Nanobody variants against a MIP18 family-like protein

The target is a MIP18 family-like domain-containing protein from Spirochaetota, and the sequence used may be a single domain of it. The site spans its N-terminal helix, a short helix and strand with their adjoining loops, and a partly helical stretch further along the chain.

Target sequence: MDPEIKRRIDAALSRVKEPQSELPIVDLGLIHNINVNEIEKRIRLVLGIGTWRFQCPACSAINGVLKESITRRLREEFQAEFPDFAIEIE

Starting nanobody (VHH): QVQLQESGGGLVQAGGSLRLSCAASGRTFSTRSVGWYRQAPGKEREFVATILNDGRTAMADSVKGRFTISRDNAKNTVYLQMNSLKPEDTAVYYCAAWKPFSYGDDDDDGPLYVYWGQGTQVTVSS

Nothing here is measured: all structures and effects on binding come from a model that predicts structure. Numbering runs sequentially along each chain, and residues belong to the nanobody unless marked as the target's. Each mutant is made from the running best and compared with it, beginning with the starting design.

What do F101W and Y103F do together in CDR3?

Prediction: Binding is expected to be far weaker. In the starting design, F101 lies against target L13, V26, I31 and I34, and Y103 against target M1, K6, I9, I34 and V36. The mutant cannot be placed reliably. Tryptophan may be too bulky for the hydrophobic patch around position 101, but its effect cannot be separated from that of Y103F.

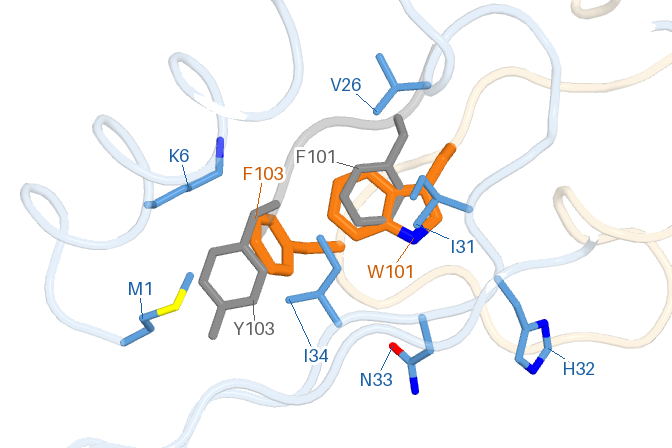
F101W and Y103F near target K6, V26, I31 and I34, with old side chains in gray, new ones in orange and target residues in blue. Here and below, any dashes link polar atoms that lie close in one sampled model; the text goes by what most predictions agree on, which may be fewer bonds.

How does F101V fare alone?

Prediction: Modelled binding is about the same, and F101 stays. Valine keeps target V26, I31 and I34 and adds target N33, but loses target L13 and a backbone hydrogen bond with target V26. The nanobody shifts, and S102 forms hydrogen bonds with target H32 and N33, which may offset the loss of the ring.

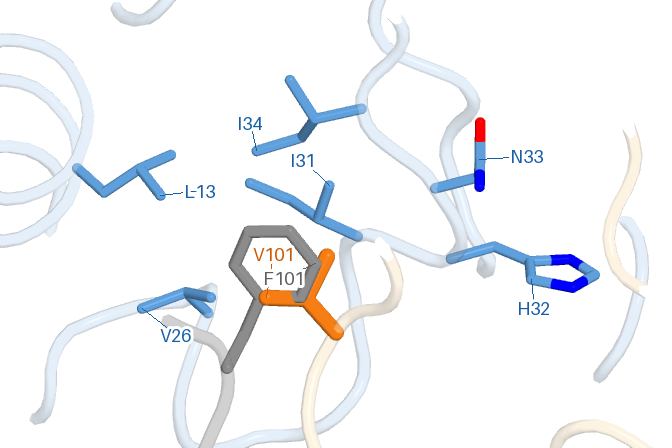
F101V among target L13, V26, I31 and I34.

What follows from R56I in CDR2 with D105E in CDR3?

Prediction: The pair gives weaker predicted binding. Beforehand, R56 rests on target L23 and D105 only grazes target K6. Afterwards there is no dependable pose, so the contacts cannot show which mutation is responsible.

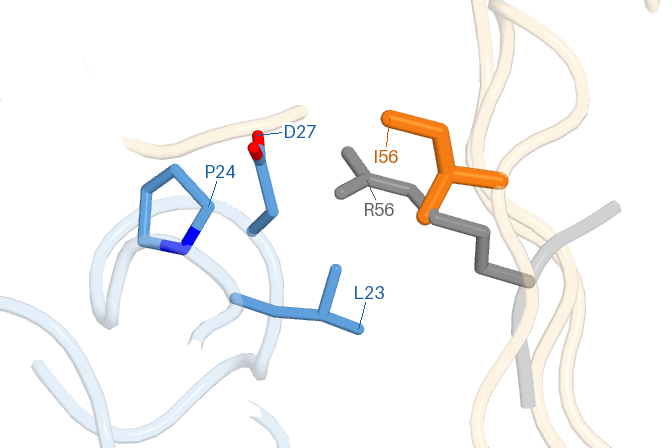
R56I beside target L23, P24 and D27.

What about T57S in CDR2 with P111G in CDR3?

Prediction: Predicted binding is stronger, and this mutant becomes the running best. Serine skims target L23 as threonine does, while G111 brushes target H32 and N33, where proline has no lasting contact. The backbone of framework F47 gains a hydrogen bond to target S60. Glycine's flexibility may let CDR3 settle against the strand, though neither mutation is tested alone.

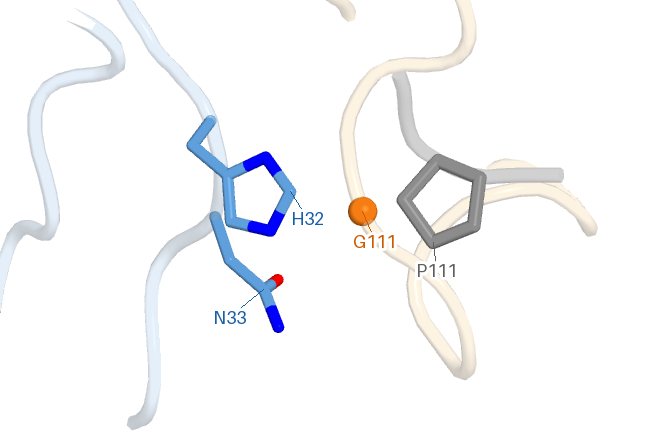
P111G near target H32 and N33, with the old binder laid onto the new pose.

How do the CDR2 neighbours S57M and A58L affect binding?

Prediction: Computed binding is weaker. L58 turns a glancing contact with target L23 into firmer packing, but M57 loses touch with the target. The hydrogen bonds from S33 in CDR1 to target D27 and from F47 to target S60 disappear. The larger side chains may improve one local fit at the expense of the wider interface.

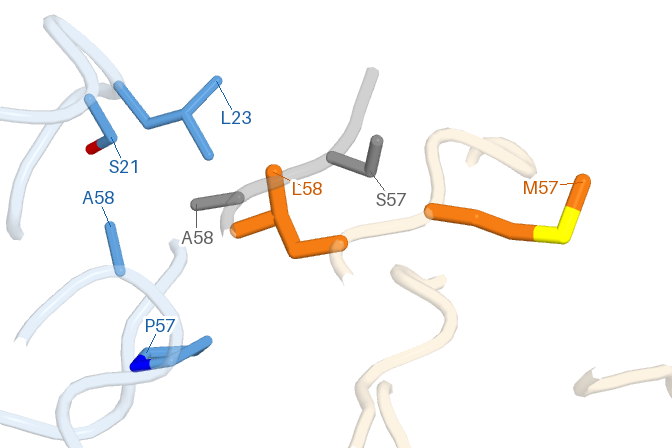
A58L and S57M near target S21, L23 and P57.

What happens with L52W in CDR2 and D108N in CDR3?

Prediction: This mutant is predicted to bind more weakly. Like leucine, the tryptophan meets target L23 and D27, and it adds a hydrogen bond to the latter's backbone. However, the nanobody moves, S33 loses its own bond to that backbone, and framework Y37 leaves target P57. Position 108 has no stable contact either way, so the large ring is the likelier, though unproven, cause.

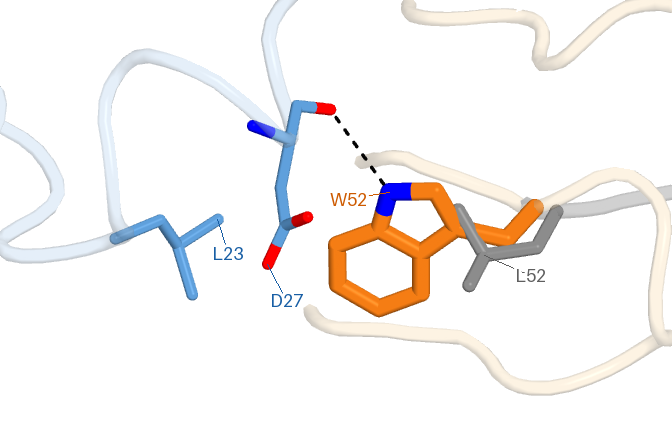
L52W beside target L23 and D27, with the old binder laid onto the new pose.

What is the effect of Y103P with L112G, both in CDR3?

Prediction: Weaker binding is expected. Proline retains only target M1 and I9, and the backbone hydrogen bonds to target K6 and D10 are gone, consistent with its lack of an amide hydrogen. L112 lies against target G29, H32 and F54 and pairs its backbone with target H32, whereas glycine hardly reaches the surface. The pose shifts, and either loss could contribute.

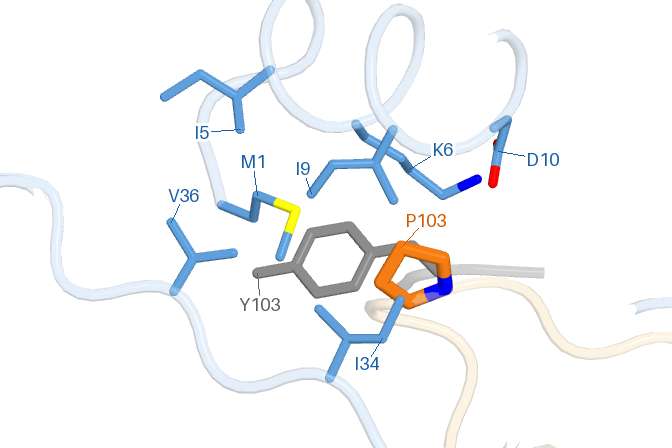
Y103P near target M1, K6, I9 and D10.

How does A58D in CDR2 combine with F101M?

Prediction: Modelled binding comes out weaker. Methionine covers the same hydrophobic residues as phenylalanine but lacks the backbone bond with target V26, and D58 sets a charge against nonpolar target L23. In the altered pose, L52 leaves target L23 and S33 loses its bond to target D27. New CDR3 hydrogen bonds to target D10 and I34 apparently do not compensate.

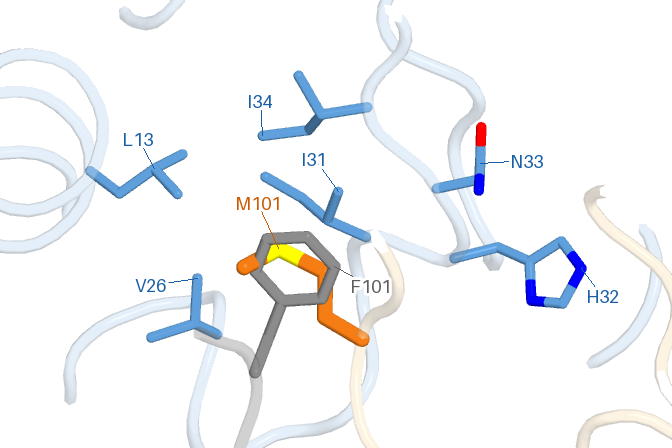
F101M among target L13, V26, I31 and I34.

What does G111H do in CDR3?

Prediction: Predicted binding is essentially unchanged, so G111 stays. Histidine rests against target H32, which glycine only brushes. The position seems to have room for a side chain without gaining much from it.

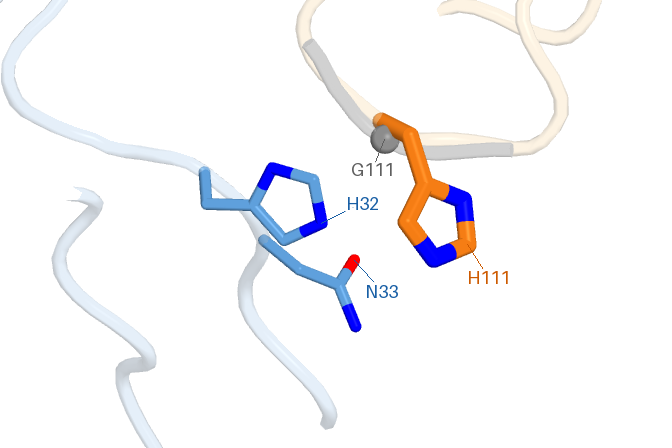
G111H beside target H32 and N33.

What comes of S33L in CDR1 with L112K in CDR3?

Prediction: Computed binding is far weaker, and no trustworthy pose emerges. Leucine lacks the hydroxyl that S33 offers to the backbone of target D27, while lysine brings a charge to where L112 meets target G29, H32 and F54. Either change could plausibly disrupt the interface.

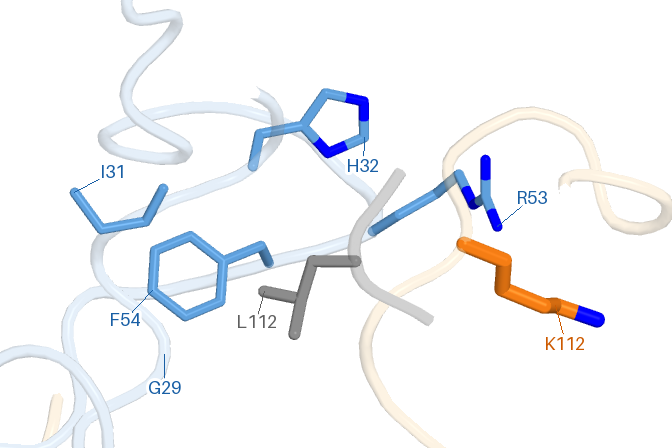
L112K near target G29, H32 and F54, with the mutant laid onto the earlier design's pose.

How do W98L and G111Y fare together in CDR3?

Prediction: They make predicted binding much weaker. W98 donates a hydrogen bond to the backbone of target D27 and covers target L28, G29 and P57. Leucine's side chain cannot make that bond, and tyrosine adds bulk beside target H32 and N33. The mutant's placement is too uncertain to tell these effects apart.

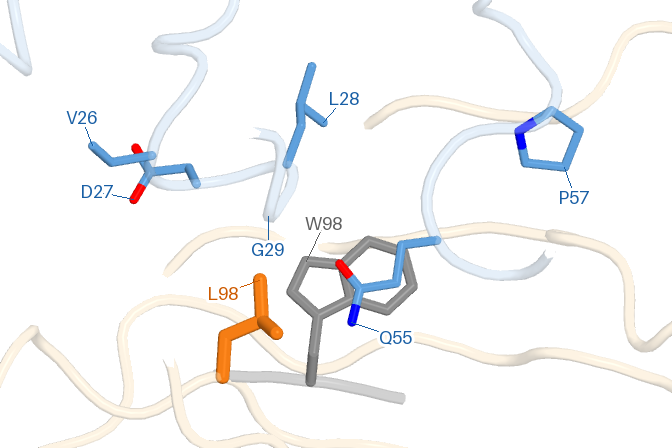
W98L near target D27, L28, G29 and P57.

What does Y103V do alone in CDR3?

Prediction: Stronger binding is predicted, and V103 joins the running best. Valine gives up target V36 but keeps target M1, K6, I9 and I34, along with the backbone hydrogen bonds to target K6 and D10. D105 gains a salt bridge with target K6, while F47 loses its bond to target S60. A compact hydrophobic side chain seems sufficient here and may let the loop fit the helix better.

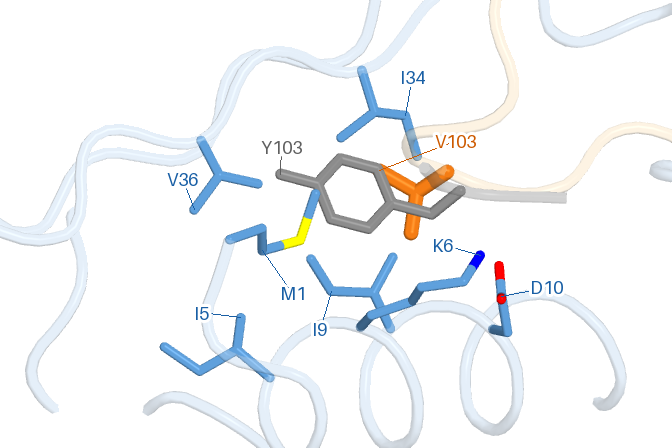
Y103V among target M1, K6, I9 and I34.

And R56I in CDR2, this time alone?

Prediction: Modelled binding is far weaker. Arginine lies along target L23, whereas the isoleucine mutant has no reliable pose. A hydrophobic residue might seem a natural partner for leucine, but arginine's long, flexible stem may reach it in a way that a side chain branched near the backbone cannot.

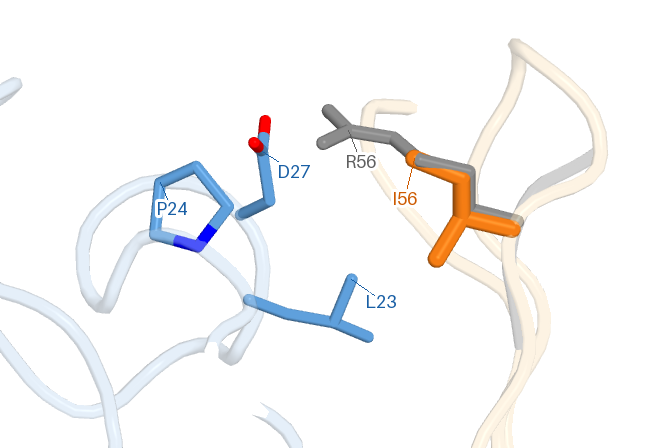
R56I near target L23, P24 and D27, with the mutant laid onto the earlier design's pose.

What if S102D accompanies the reversal V103Y in CDR3?

Prediction: Much weaker binding is expected. S102 hydrogen-bonds to target K6 and D10, but aspartate holds no steady contact, perhaps because target D10 repels it. Although tyrosine bonds to target D10, the nanobody shifts, and F101 loses target L13 and its backbone bond with target V26. The reversal undoes an earlier gain, so aspartate may not carry the whole cost.

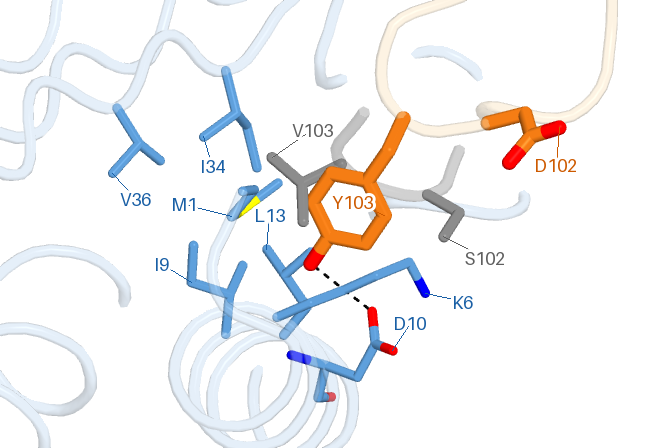
V103Y and S102D near target K6, I9, D10 and I34.

What results from F101M with V114L, both in CDR3?

Prediction: Predicted binding becomes far weaker. In the running best, F101 occupies its hydrophobic patch and V114 sits against target P57, but the mutant cannot be positioned with confidence. Both mutants carrying F101M fare poorly, which casts suspicion on methionine without isolating it.

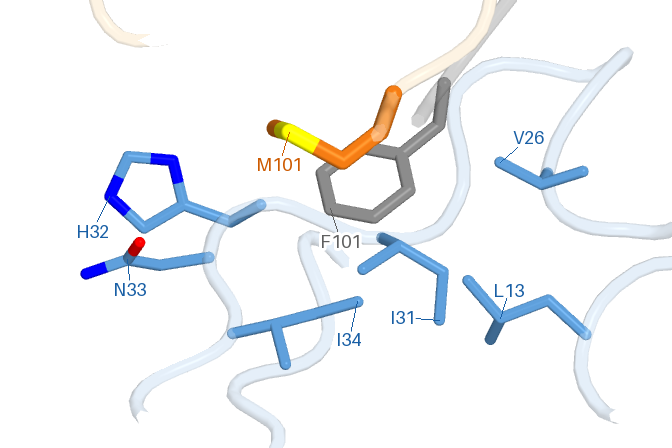
F101M near target L13, V26, I31 and I34.

How does L52I in CDR2 fare with Y113K in CDR3?

Prediction: Computed binding is far stronger, and both mutations enter the running best. Isoleucine touches target L23 and D27 just as leucine does, and neither residue at 113 makes lasting contact. Elsewhere, F47 settles against target S60 and regains its hydrogen bond there, and L112 reaches target W52. The nanobody may be better seated overall, but the contacts at the mutated positions do not explain the gain.

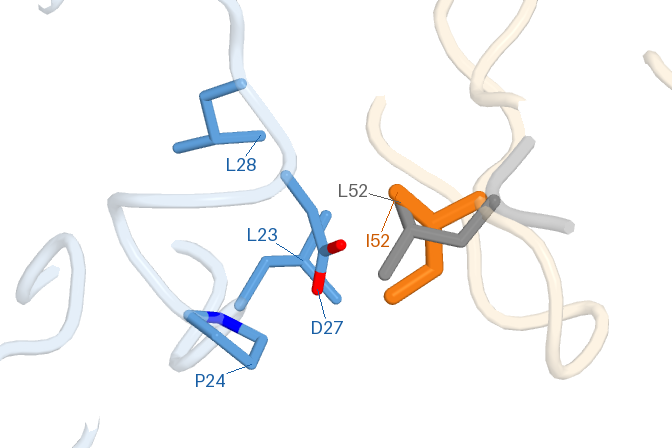
L52I beside target L23, P24, D27 and L28.

What does R56Y do in CDR2?

Prediction: With tyrosine, modelled binding is weaker. The ring still meets target L23, but framework R45 loses its hydrogen bond to the backbone of target F54, and framework W116 lets go of target Q55. This suggests that position 56 influences how other parts of the nanobody sit.

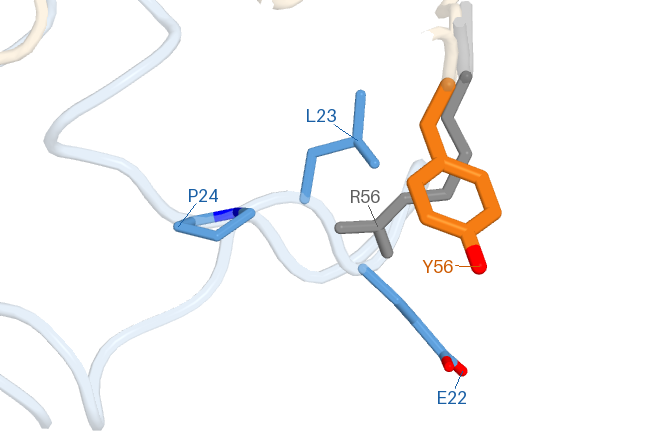
R56Y beside target E22, L23 and P24.

What happens with W98L alone in CDR3?

Prediction: Binding is predicted to be weaker. Leucine preserves the packing against target L28, G29 and P57 but not the hydrogen bond to target D27. W116 gains contact with target P57, while R45, F47 and L112 lose contacts with target F54, S60 and G29, respectively. Tryptophan's ring NH and broad shape probably both matter.

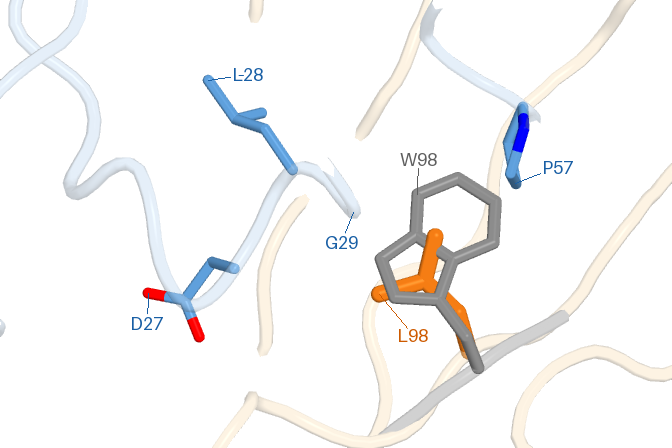
W98L among target D27, L28, G29 and P57.

How does R56V in CDR2 compare?

Prediction: Valine leaves predicted binding far weaker. It keeps the contact with target L23, and the loss of the W116 hydrogen bond to target Q55 hardly explains so large an effect. Across the substitutions at 56, arginine does best, and the β-branched isoleucine and valine appear least suitable.

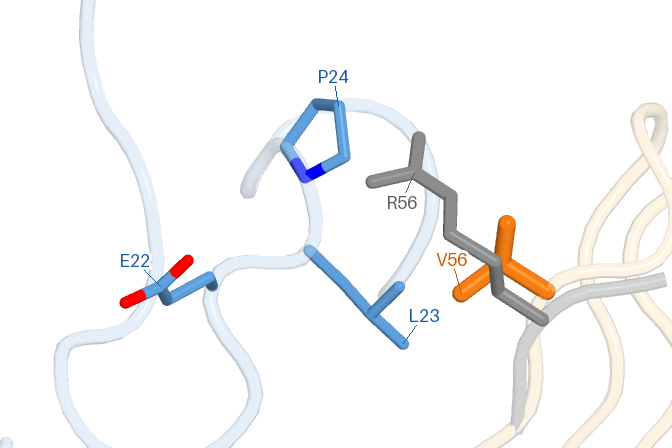
R56V beside target E22, L23 and P24.

The best design overall carries L52I, T57S, Y103V, P111G and Y113K. Its predicted binding is far stronger than that of the starting design, and its interface is modelled with confidence.

Final sequence: QVQLQESGGGLVQAGGSLRLSCAASGRTFSTRSVGWYRQAPGKEREFVATIINDGRSAMADSVKGRFTISRDNAKNTVYLQMNSLKPEDTAVYYCAAWKPFSVGDDDDDGGLKVYWGQGTQVTVSS

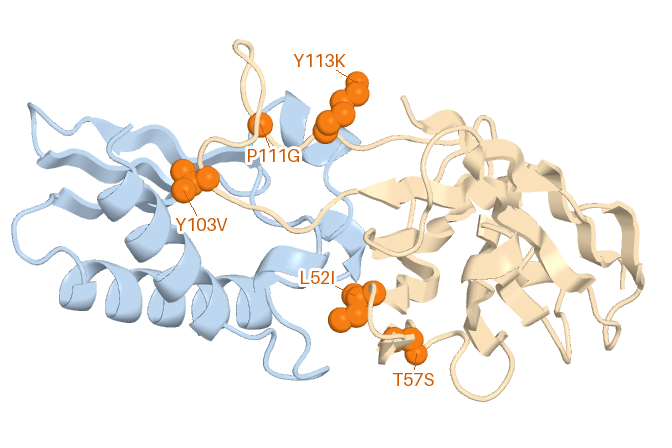
The whole final complex, with the target in pale blue, the nanobody in pale orange and side chains that differ from the start as orange spheres.

Against this target, the predictions favor a CDR3 that combines hydrophobic packing with backbone hydrogen bonds. Phenylalanine at 101 covers the patch around target V26 and I31, although valine is tolerated. Compact valine at 103 suits the N-terminal helix, and leucine at 112 lies against target H32 and W52. Beside them, small, neutral S102 bonds to target K6 and D10, and acidic D105 pairs with target K6.

Around target L23 and D27, the predictions favor arginine at 56 and an aliphatic residue at 52, with S33 and W98 donating hydrogen bonds to the backbone of target D27. Framework Y37, R45, F47 and W116 extend the interface over the target's stretch from F54 to A61. I52 with K113, and S57 with G111, are supported only as pairs.

The predictions argue most directly against isoleucine, valine or tyrosine at 56 and leucine at 98. With less certainty, because the mutations come in pairs, they also discourage bulk at 33 or 52, tryptophan or methionine at 101, aspartate at 102, proline at 103, and glycine or lysine at 112.